Interviewer: The target is a DUF5085 domain-containing protein from Staphylococcaceae, and the starting design is a 92-residue minibinder.

Target: MELGMLIMPYCVKITYEIDENDDWLEGLDTINDFFMDKDIYPTGPIVFQRKSIGLGEFKYTAYISLNNELQDIPELNIEYIDVLEVGPTLSEKCFDEEEFEQVYRQIETAAKDNDISIKDEPYYHVMVDYFGGTAFEIYAQLEVNDGEVNE

Starting design: NRVIEIFEERIEEAMEEASEKGKKRAQVTLELTAEEFLDLTDEDYDELERIGREIVREFGYSVGKVAVDPAVMISGSRPSYFLTLWMRLRPR

A model of the two together, with the target as the first chain:
């Protein structure tokens, strides 16, 4: 459990329609092919948010840092946001997709135990290479109350 | 150099996938420790480019462009460092 931030320069935000987990990742591969003629490519990990839409299905949003800036491509639901800035955050490691809900509860418990409020928005999942597969770092953005910073 | 050895292995894996799926590019992005990242020299960058070109040719491709790019993000309480080797593949 770590207090910190998530900051990604040269970032694009890619929004997907309703999708099963694997389809949106294949979509990223297609987008990389589209960028090849422009010599644009990812330079860091894939980060995603997901929002439940019922029946075990999710809507995904992906964030990727690039080697250069890009203009918006609305027909592909690609928005260049320059820098993704998330924070302050509580974060925790997650070694399996099946453990996402358990890790969410761990973060929420830690926030509650420390009298910290979590912002009501989907968590950020940083995909990390792990020996033998893919692991995750899950980030919850904390609420910053103006009352804490009484002018 | 351990970073170069890891890249060499990962480039071979990327080329196996690219060949299998008919991709026009191959890429490896590795997260490095601060020590690994800051100790990289211009000679290390040149070596990575050379190894990338060599492996691509061993798989029967012509190499269009090669890029080796460092990147930094913040993840948690400190910087995270990444190094990307990106290559455009051309059929022979």
């Amino acid at each position: 459990m770590e207090l910190g931030m998530l900051i990604m320069p040269y970032c694009v935000k890619i929004t997907y329609e309703i999708d099963e987990n694997d389809d949106w990742l294949e979509g990223l591969d297609t987008i990389n092919d589209f960028f090849m003629d422009k010599d644009i490519y990812p330079t860091g990990p894939i980060v995603f948010q997901r929002k439940s839409i019922g029946l075990g299905e999710f809507k995904y949003t992906a964030y990727i840092s690039l080697n250069n800036e890009l203009q918006d491509i609305p027909e592909l639901n690609i928005e260049y946001i320059d820098v993704l800035e998330v924070g302050p955050t509580l974060s925790e490691k997650c070694f399996d997709e099946e453990e996402f809900e358990q890790v969410y509860r761990q973060i929420e418990t830690a926030a509650k135990d420390n009298d910290i409020s979590i912002k009501d928005e989907p968590y950020y999942h940083v995909m990390v290479d792990y020996f033998g597969g893919t692991a995750f770092e899950i980030y919850a953005q904390l609420e910053v109350n103006d009352g804490e910073v009484n002018e | 150099n351990r970073v170069i050895e890891i890249f060499e292995e990962r480039i071979e894996e990327a080329m196996e996938e690219a060949s299998e799926k008919g991709k026009k590019r191959a890429q490896v992005t590795l997260e490095l420790t601060a020590e690994e990242f800051l100790d990289l020299t211009d000679e290390d960058y040149d070596e990575l480019e050379r190894i990338g070109r060599e492996i691509v040719r061993e798989f029967g491709y012509s190499v269009g462009k090669v890029a080796v790019d460092p990147a930094v993000m913040i993840s948690g309480s400190r910087p995270s460092y990444f190094l990307t080797l990106w290559m455009r593949l051309r059929p022979r």

How does the binder sit?

Designer: Its second strand and the following loop pair with the target's backbone, binder Ile74 with Ile7 and binder Gly76 with Met5. Its sheet covers the target loop from Tyr41 to Pro45, while its basic side chains meet target Asp29, Asp33 and Asp39. The structures, and whether each change helps or hurts binding, are computed predictions that no measurement has confirmed.

Interviewer: What does p.Ser75Trp do in the binder's second strand?

Designer: Predicted binding is far weaker. Serine only grazes the target, whereas tryptophan reaches target Leu6, Pro45 and Val126. However, binder Met73 leaves target Met8 and Pro45, and binder Gly76 loses its hydrogen bond to target Tyr139. The rigid ring may crowd its neighbours.

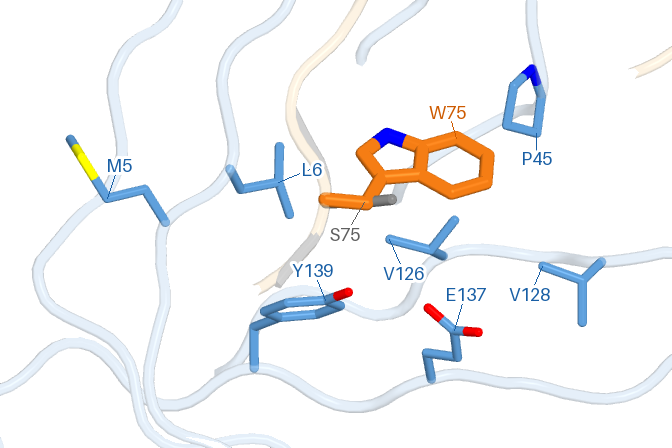
The p.Ser75Trp site, with the old side chain gray, the new one orange, and target residues including Leu6, Pro45 and Val126 blue. In every panel, a dashed line is a polar contact in that particular model; some don't hold up in repeat predictions, and the text doesn't count them.

Interviewer: And p.Ser75Met?

Designer: That gives a predicted gain and becomes the working design. Methionine nestles among target Leu6, Met8, Pro45 and Val126, and its backbone hydrogen-bonds to target Tyr139. A flexible nonpolar chain apparently fills this hydrophobic patch while preserving the neighbouring backbone bonds.

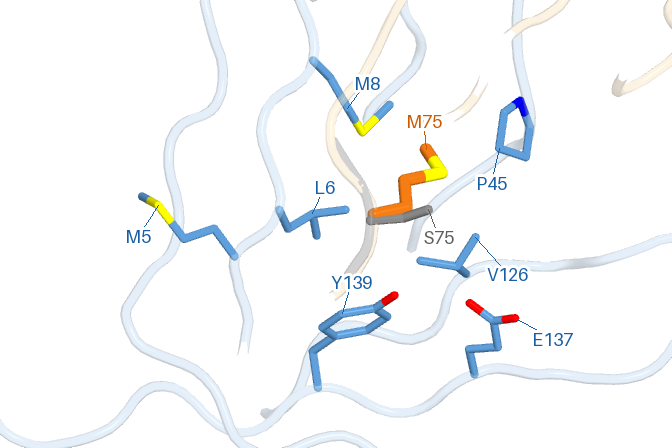
The p.Ser75Met site with target Leu6, Met8, Pro45, Val126 and Tyr139.

Interviewer: What about p.Gly76Leu, in the adjoining loop?

Designer: It is predicted to bind far worse. Leucine keeps glycine's backbone bonds and adds contact with target Glu2 and Tyr139. But binder Met75 loses target Met8 and its bond to Tyr139, and binder Ser77 loses its backbone bond to target Glu2. The added bulk probably displaces the loop.

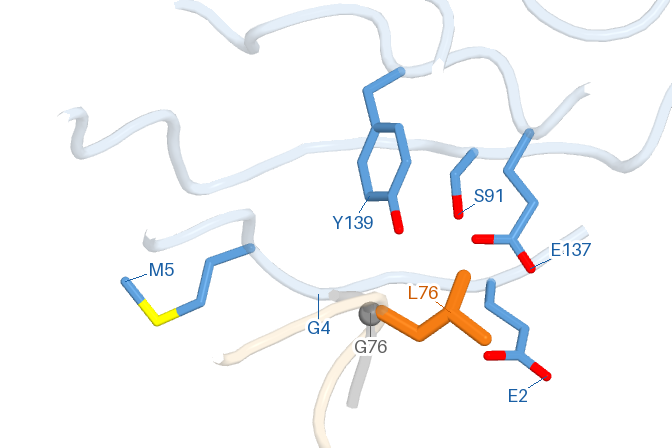
The p.Gly76Leu site with target Glu2, Met5 and Tyr139.

Interviewer: How does p.Arg25His/p.Met75Ser fare?

Designer: There is a large predicted loss. In the binder's first strand, histidine gives up arginine's salt bridges to target Asp29 and Asp33, while serine vacates the hydrophobic patch. The earlier comparison of serine with methionine suggests that the reversal contributes, but histidine's share cannot be separated.

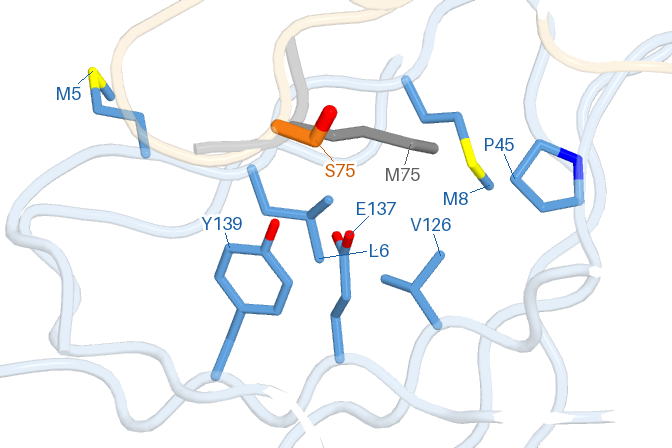
The p.Met75Ser site with target Leu6, Met8, Pro45 and Val126.

Interviewer: What happens with p.Thr29Pro, in the first strand?

Designer: Predicted binding is weaker. Threonine only skims target Pro42 to Gly44, and proline makes no lasting contact. Binder Gln27 also loses its bond to target Pro42, and binder Thr84 leaves target Tyr41. Proline lacks a backbone amide hydrogen, so it may distort the sheet that positions them.

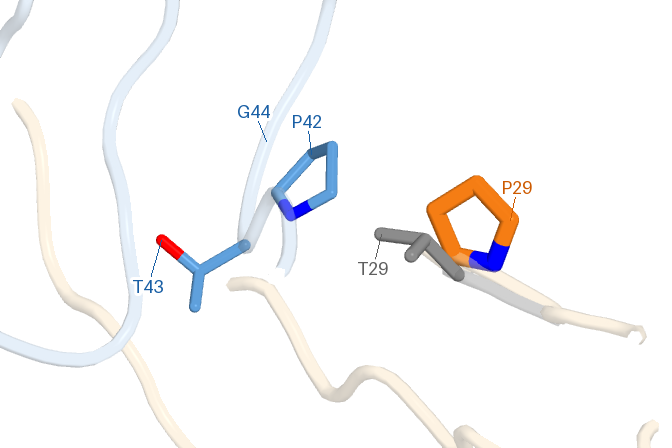
The p.Thr29Pro site with target Pro42, Thr43 and Gly44.

Interviewer: And p.Lys24Gln/p.Arg25His?

Designer: This variant is predicted to bind worse. Glutamine largely loses the loop lysine's contact with target Met36. Histidine still rests on Met36 but bridges neither target Asp29 nor Asp33, and binder Met75 slips from target Leu6 and Met8. Removing positive charge beside an acidic helix may hurt, though neither substitution is isolated.

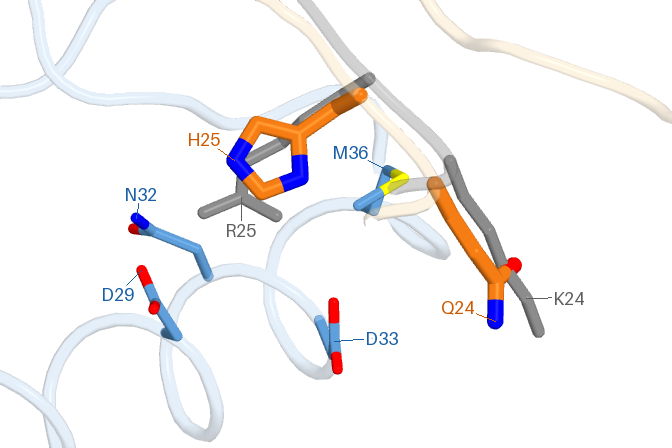
The p.Lys24Gln/p.Arg25His sites with target Asp29, Asn32, Asp33 and Met36.

Interviewer: What comes of p.Met75Trp/p.Phe82Met?

Designer: A predicted loss. Tryptophan retains target Pro45 and Val126 but misses Leu6 and Met8. In the binder's third strand, methionine fails to reproduce phenylalanine's fit against target Gly44 and Pro45. Both remain hydrophobic, so shape seems to matter, and either could be responsible.

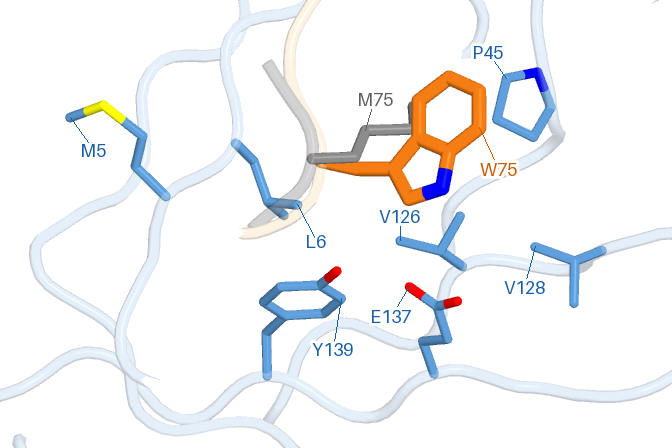
The p.Met75Trp site with target Leu6, Pro45, Val126 and Tyr139.

Interviewer: What about p.Arg88Tyr, further along the third strand?

Designer: Predicted binding is much weaker. Tyrosine still lies against target Met36, but loses arginine's hydrogen bond to that residue's backbone and its salt bridge to target Asp39. This site appears to favor a flexible, positively charged donor.

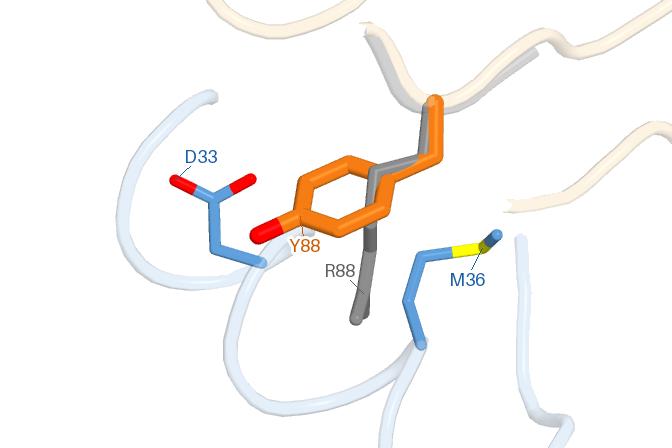
The p.Arg88Tyr site with target Asp33 and Met36, the old binder laid onto the new pose.

Interviewer: And p.Phe82Val?

Designer: That brings a large predicted loss. Phenylalanine covers target Gly44 and Pro45, while valine merely brushes the loop, and binder Gln27 loses its bond to target Pro42. Glycine leaves the backbone exposed, which probably suits a broad, flat ring.

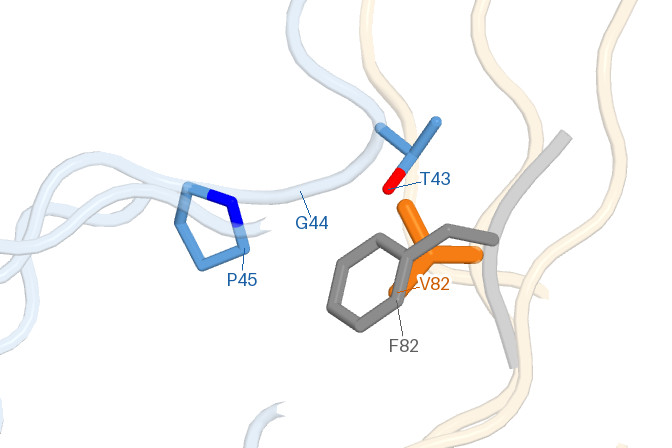
The p.Phe82Val site with target Thr43, Gly44 and Pro45.

Interviewer: How does p.Lys24Arg/p.Arg88Lys fare?

Designer: It is predicted to bind better, and both substitutions join Met75 in the working design. Binder Arg24 keeps contact with target Met36 and adds a salt bridge to Asp37. Binder Lys88 preserves arginine's interactions with target Met36 and Asp39, and binder Trp86 now meets Asp39 too. This variant alone cannot assign the credit.

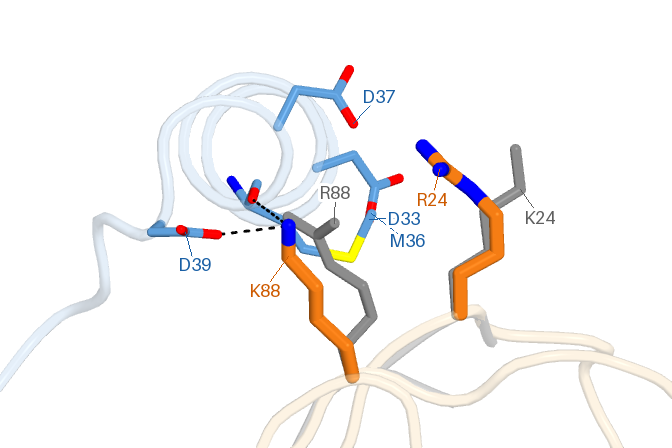
The p.Lys24Arg/p.Arg88Lys sites with target Met36, Asp37 and Asp39.

Interviewer: What does the single reversal p.Arg24Lys do?

Designer: Predicted binding is about the same, so the working design keeps Arg24. Lysine stays against target Met36 without the bridge to Asp37. That bridge therefore seems dispensable, pointing to binder Lys88 as the likelier source of the previous gain, although its own contacts don't explain why.

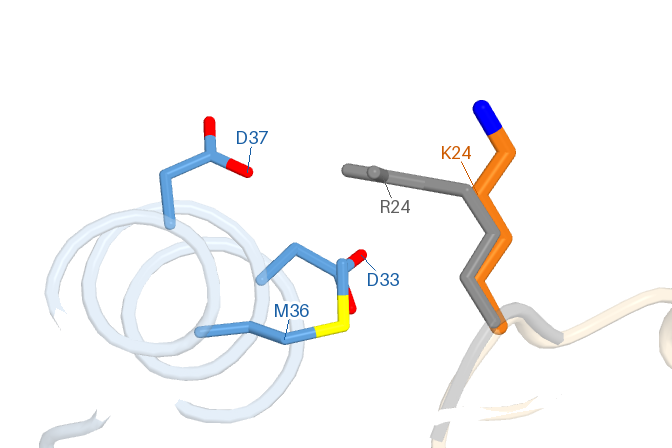
The p.Arg24Lys site with target Asp33, Met36 and Asp37.

Interviewer: And p.Lys65Arg/p.Gly76Trp?

Designer: The pair is predicted to bind far worse. In the second strand, arginine keeps lysine's salt bridge to target Asp39. Tryptophan reaches target Glu2, Ser91 to Lys93 and Glu137, but loses glycine's backbone pairing with target Met5. Binder Met75 and Ser77 lose backbone bonds too. The resemblance to the leucine variant makes bulk at binder position 76 the likelier cause.

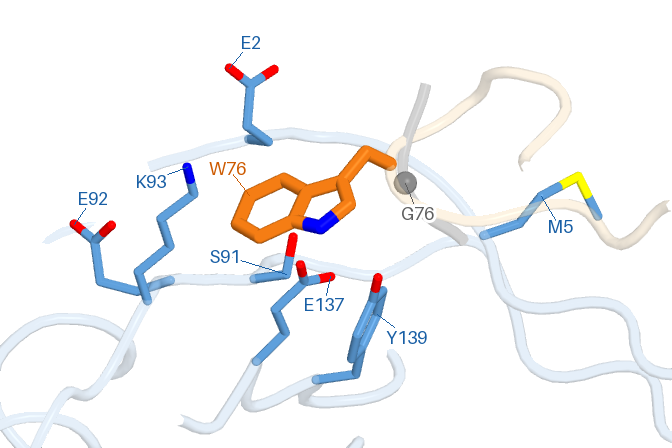
The p.Gly76Trp site with target Glu2, Met5, Ser91, Glu92, Lys93 and Glu137.

Interviewer: What happens with p.Arg25Gln?

Designer: Predicted binding is essentially unchanged, and the working design keeps arginine. Glutamine drops the salt bridges to target Asp29 and Asp33, but stays on Met36 and hydrogen-bonds to the backbone of target Asn32. Charge here seems optional, so lost bridges alone probably don't explain the histidine variants.

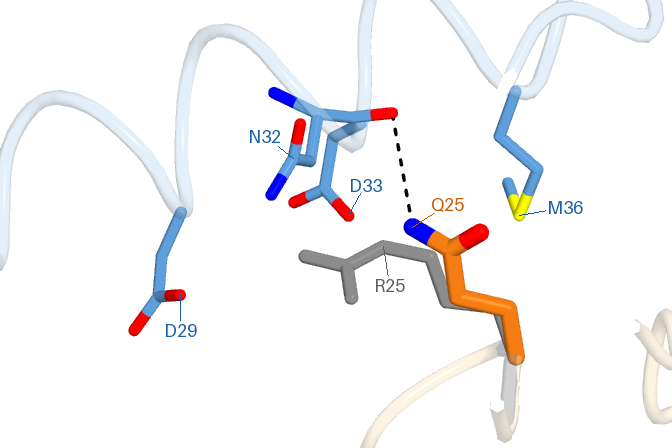
The p.Arg25Gln site with target Asp29, Asn32, Asp33 and Met36.

Interviewer: What about p.Asp69Ile/p.Lys88Arg?

Designer: Predicted binding is weaker. Isoleucine, in the second strand, still touches target Tyr41 but cannot hydrogen-bond to it as aspartate does. Binder Arg88 bridges to target Asp37 in place of Asp39. The missing bond, the return to arginine, or both could matter.

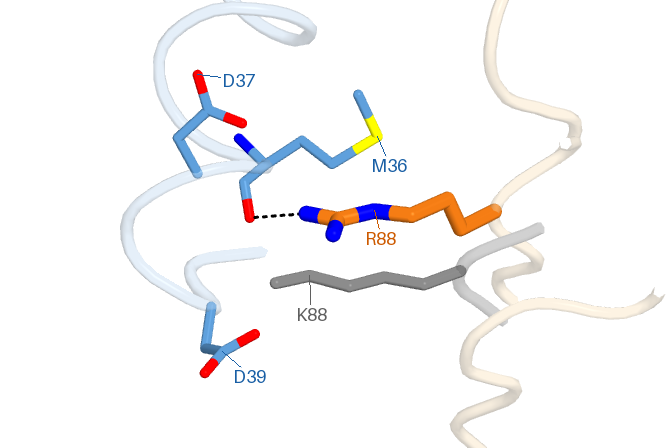
The p.Lys88Arg site with target Met36, Asp37 and Asp39.

Interviewer: And p.Glu9Arg, in the binder's first helix?

Designer: There is no appreciable predicted change, and it is not carried forward. Neither side chain makes a lasting contact with the target, which probably explains why reversing the charge matters so little.

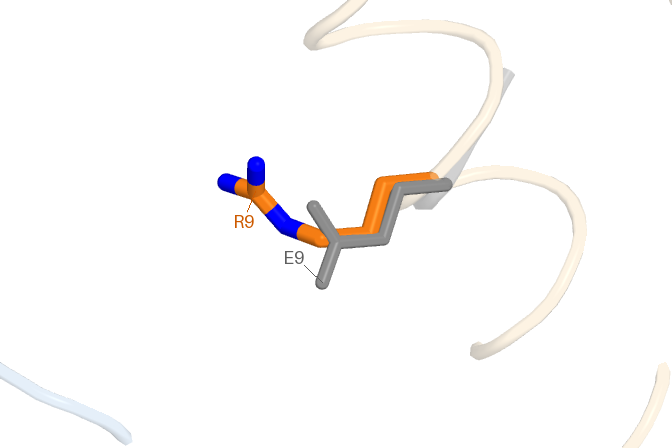
The p.Glu9Arg site, with no target residue close enough to be drawn.

Interviewer: What does p.Lys88Glu do?

Designer: It is predicted to bind worse. Glutamate remains against target Met36 but loses lysine's bond to that backbone and the bridge to target Asp39. It also puts a negative charge near an acidic surface. Together with the tyrosine variant, this suggests a preference for positive charge here.

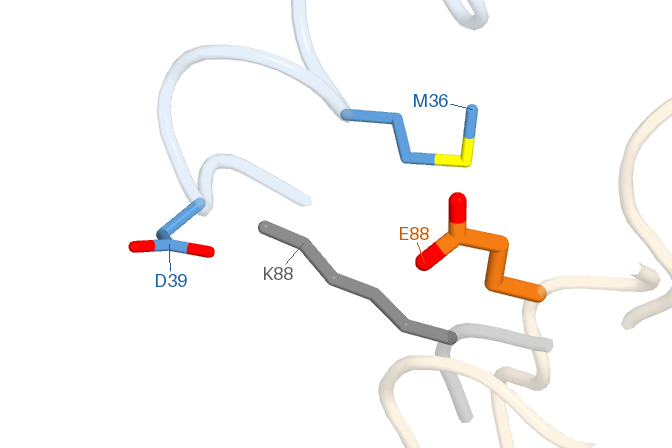
The p.Lys88Glu site with target Met36 and Asp39.

Interviewer: How does p.Ala71Leu fare, in the second strand?

Designer: Predicted binding holds about level, so alanine stays. Alanine scarcely reaches target Thr43, whereas leucine lies against target Pro9, Thr43 and Ser65. Meanwhile binder Met73 loses target Gly44 and Ser65, so the new contacts may simply replace old ones.

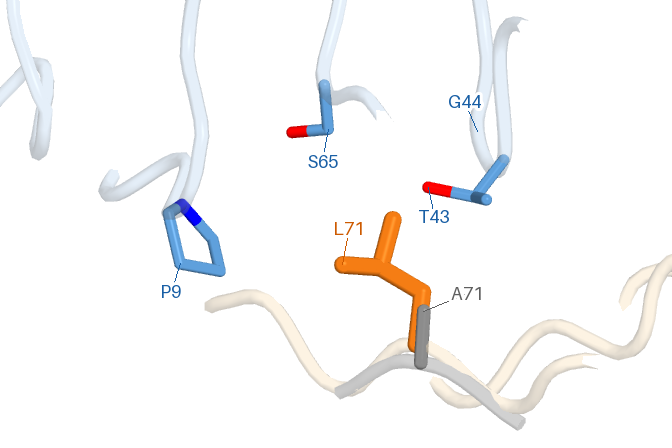
The p.Ala71Leu site with target Pro9, Thr43, Gly44 and Ser65.

Interviewer: Which design is best overall?

Designer: The one carrying p.Lys24Arg/p.Ser75Met/p.Arg88Lys. Its predicted binding is far stronger than the starting design's, and its interface is modelled with confidence.

Final design: NRVIEIFEERIEEAMEEASEKGKRRAQVTLELTAEEFLDLTDEDYDELERIGREIVREFGYSVGKVAVDPAVMIMGSRPSYFLTLWMKLRPR

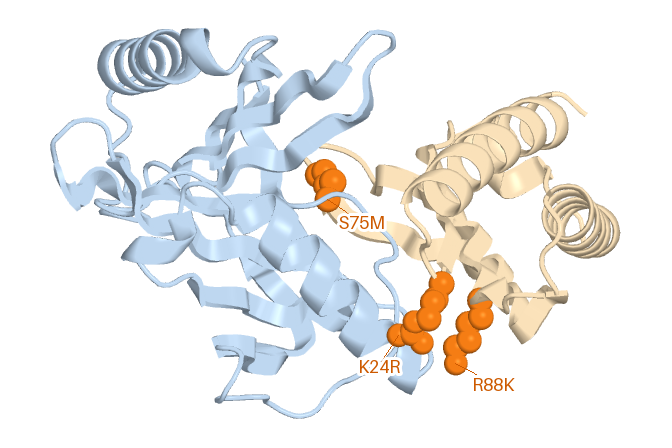
The whole final complex, with the target pale blue, the binder pale orange and the side chains that differ from the start as orange spheres.

Interviewer: What does this target want from a binder?

Designer: The predictions favor backbone pairing through binder Ile74 and Gly76, with a flexible hydrophobic residue between them, Met75, filling the patch around target Leu6, Met8, Pro45 and Val126. They favor an aromatic ring at binder position 82 over target Gly44 and Pro45, and a positive side chain at binder position 88, probably best as lysine, beside target Met36 and Asp39. A hydrogen-bonding partner for target Tyr41 at binder position 69 may also help.

There is more latitude at binder positions 9, 24, 25 and 71, where the single substitutions change little. The predictions argue against bulk at binder position 76, serine or tryptophan at 75, valine at 82, tyrosine or glutamate at 88, and proline at 29. Extra contacts are not expected to help when they cost the neighbouring backbone bonds.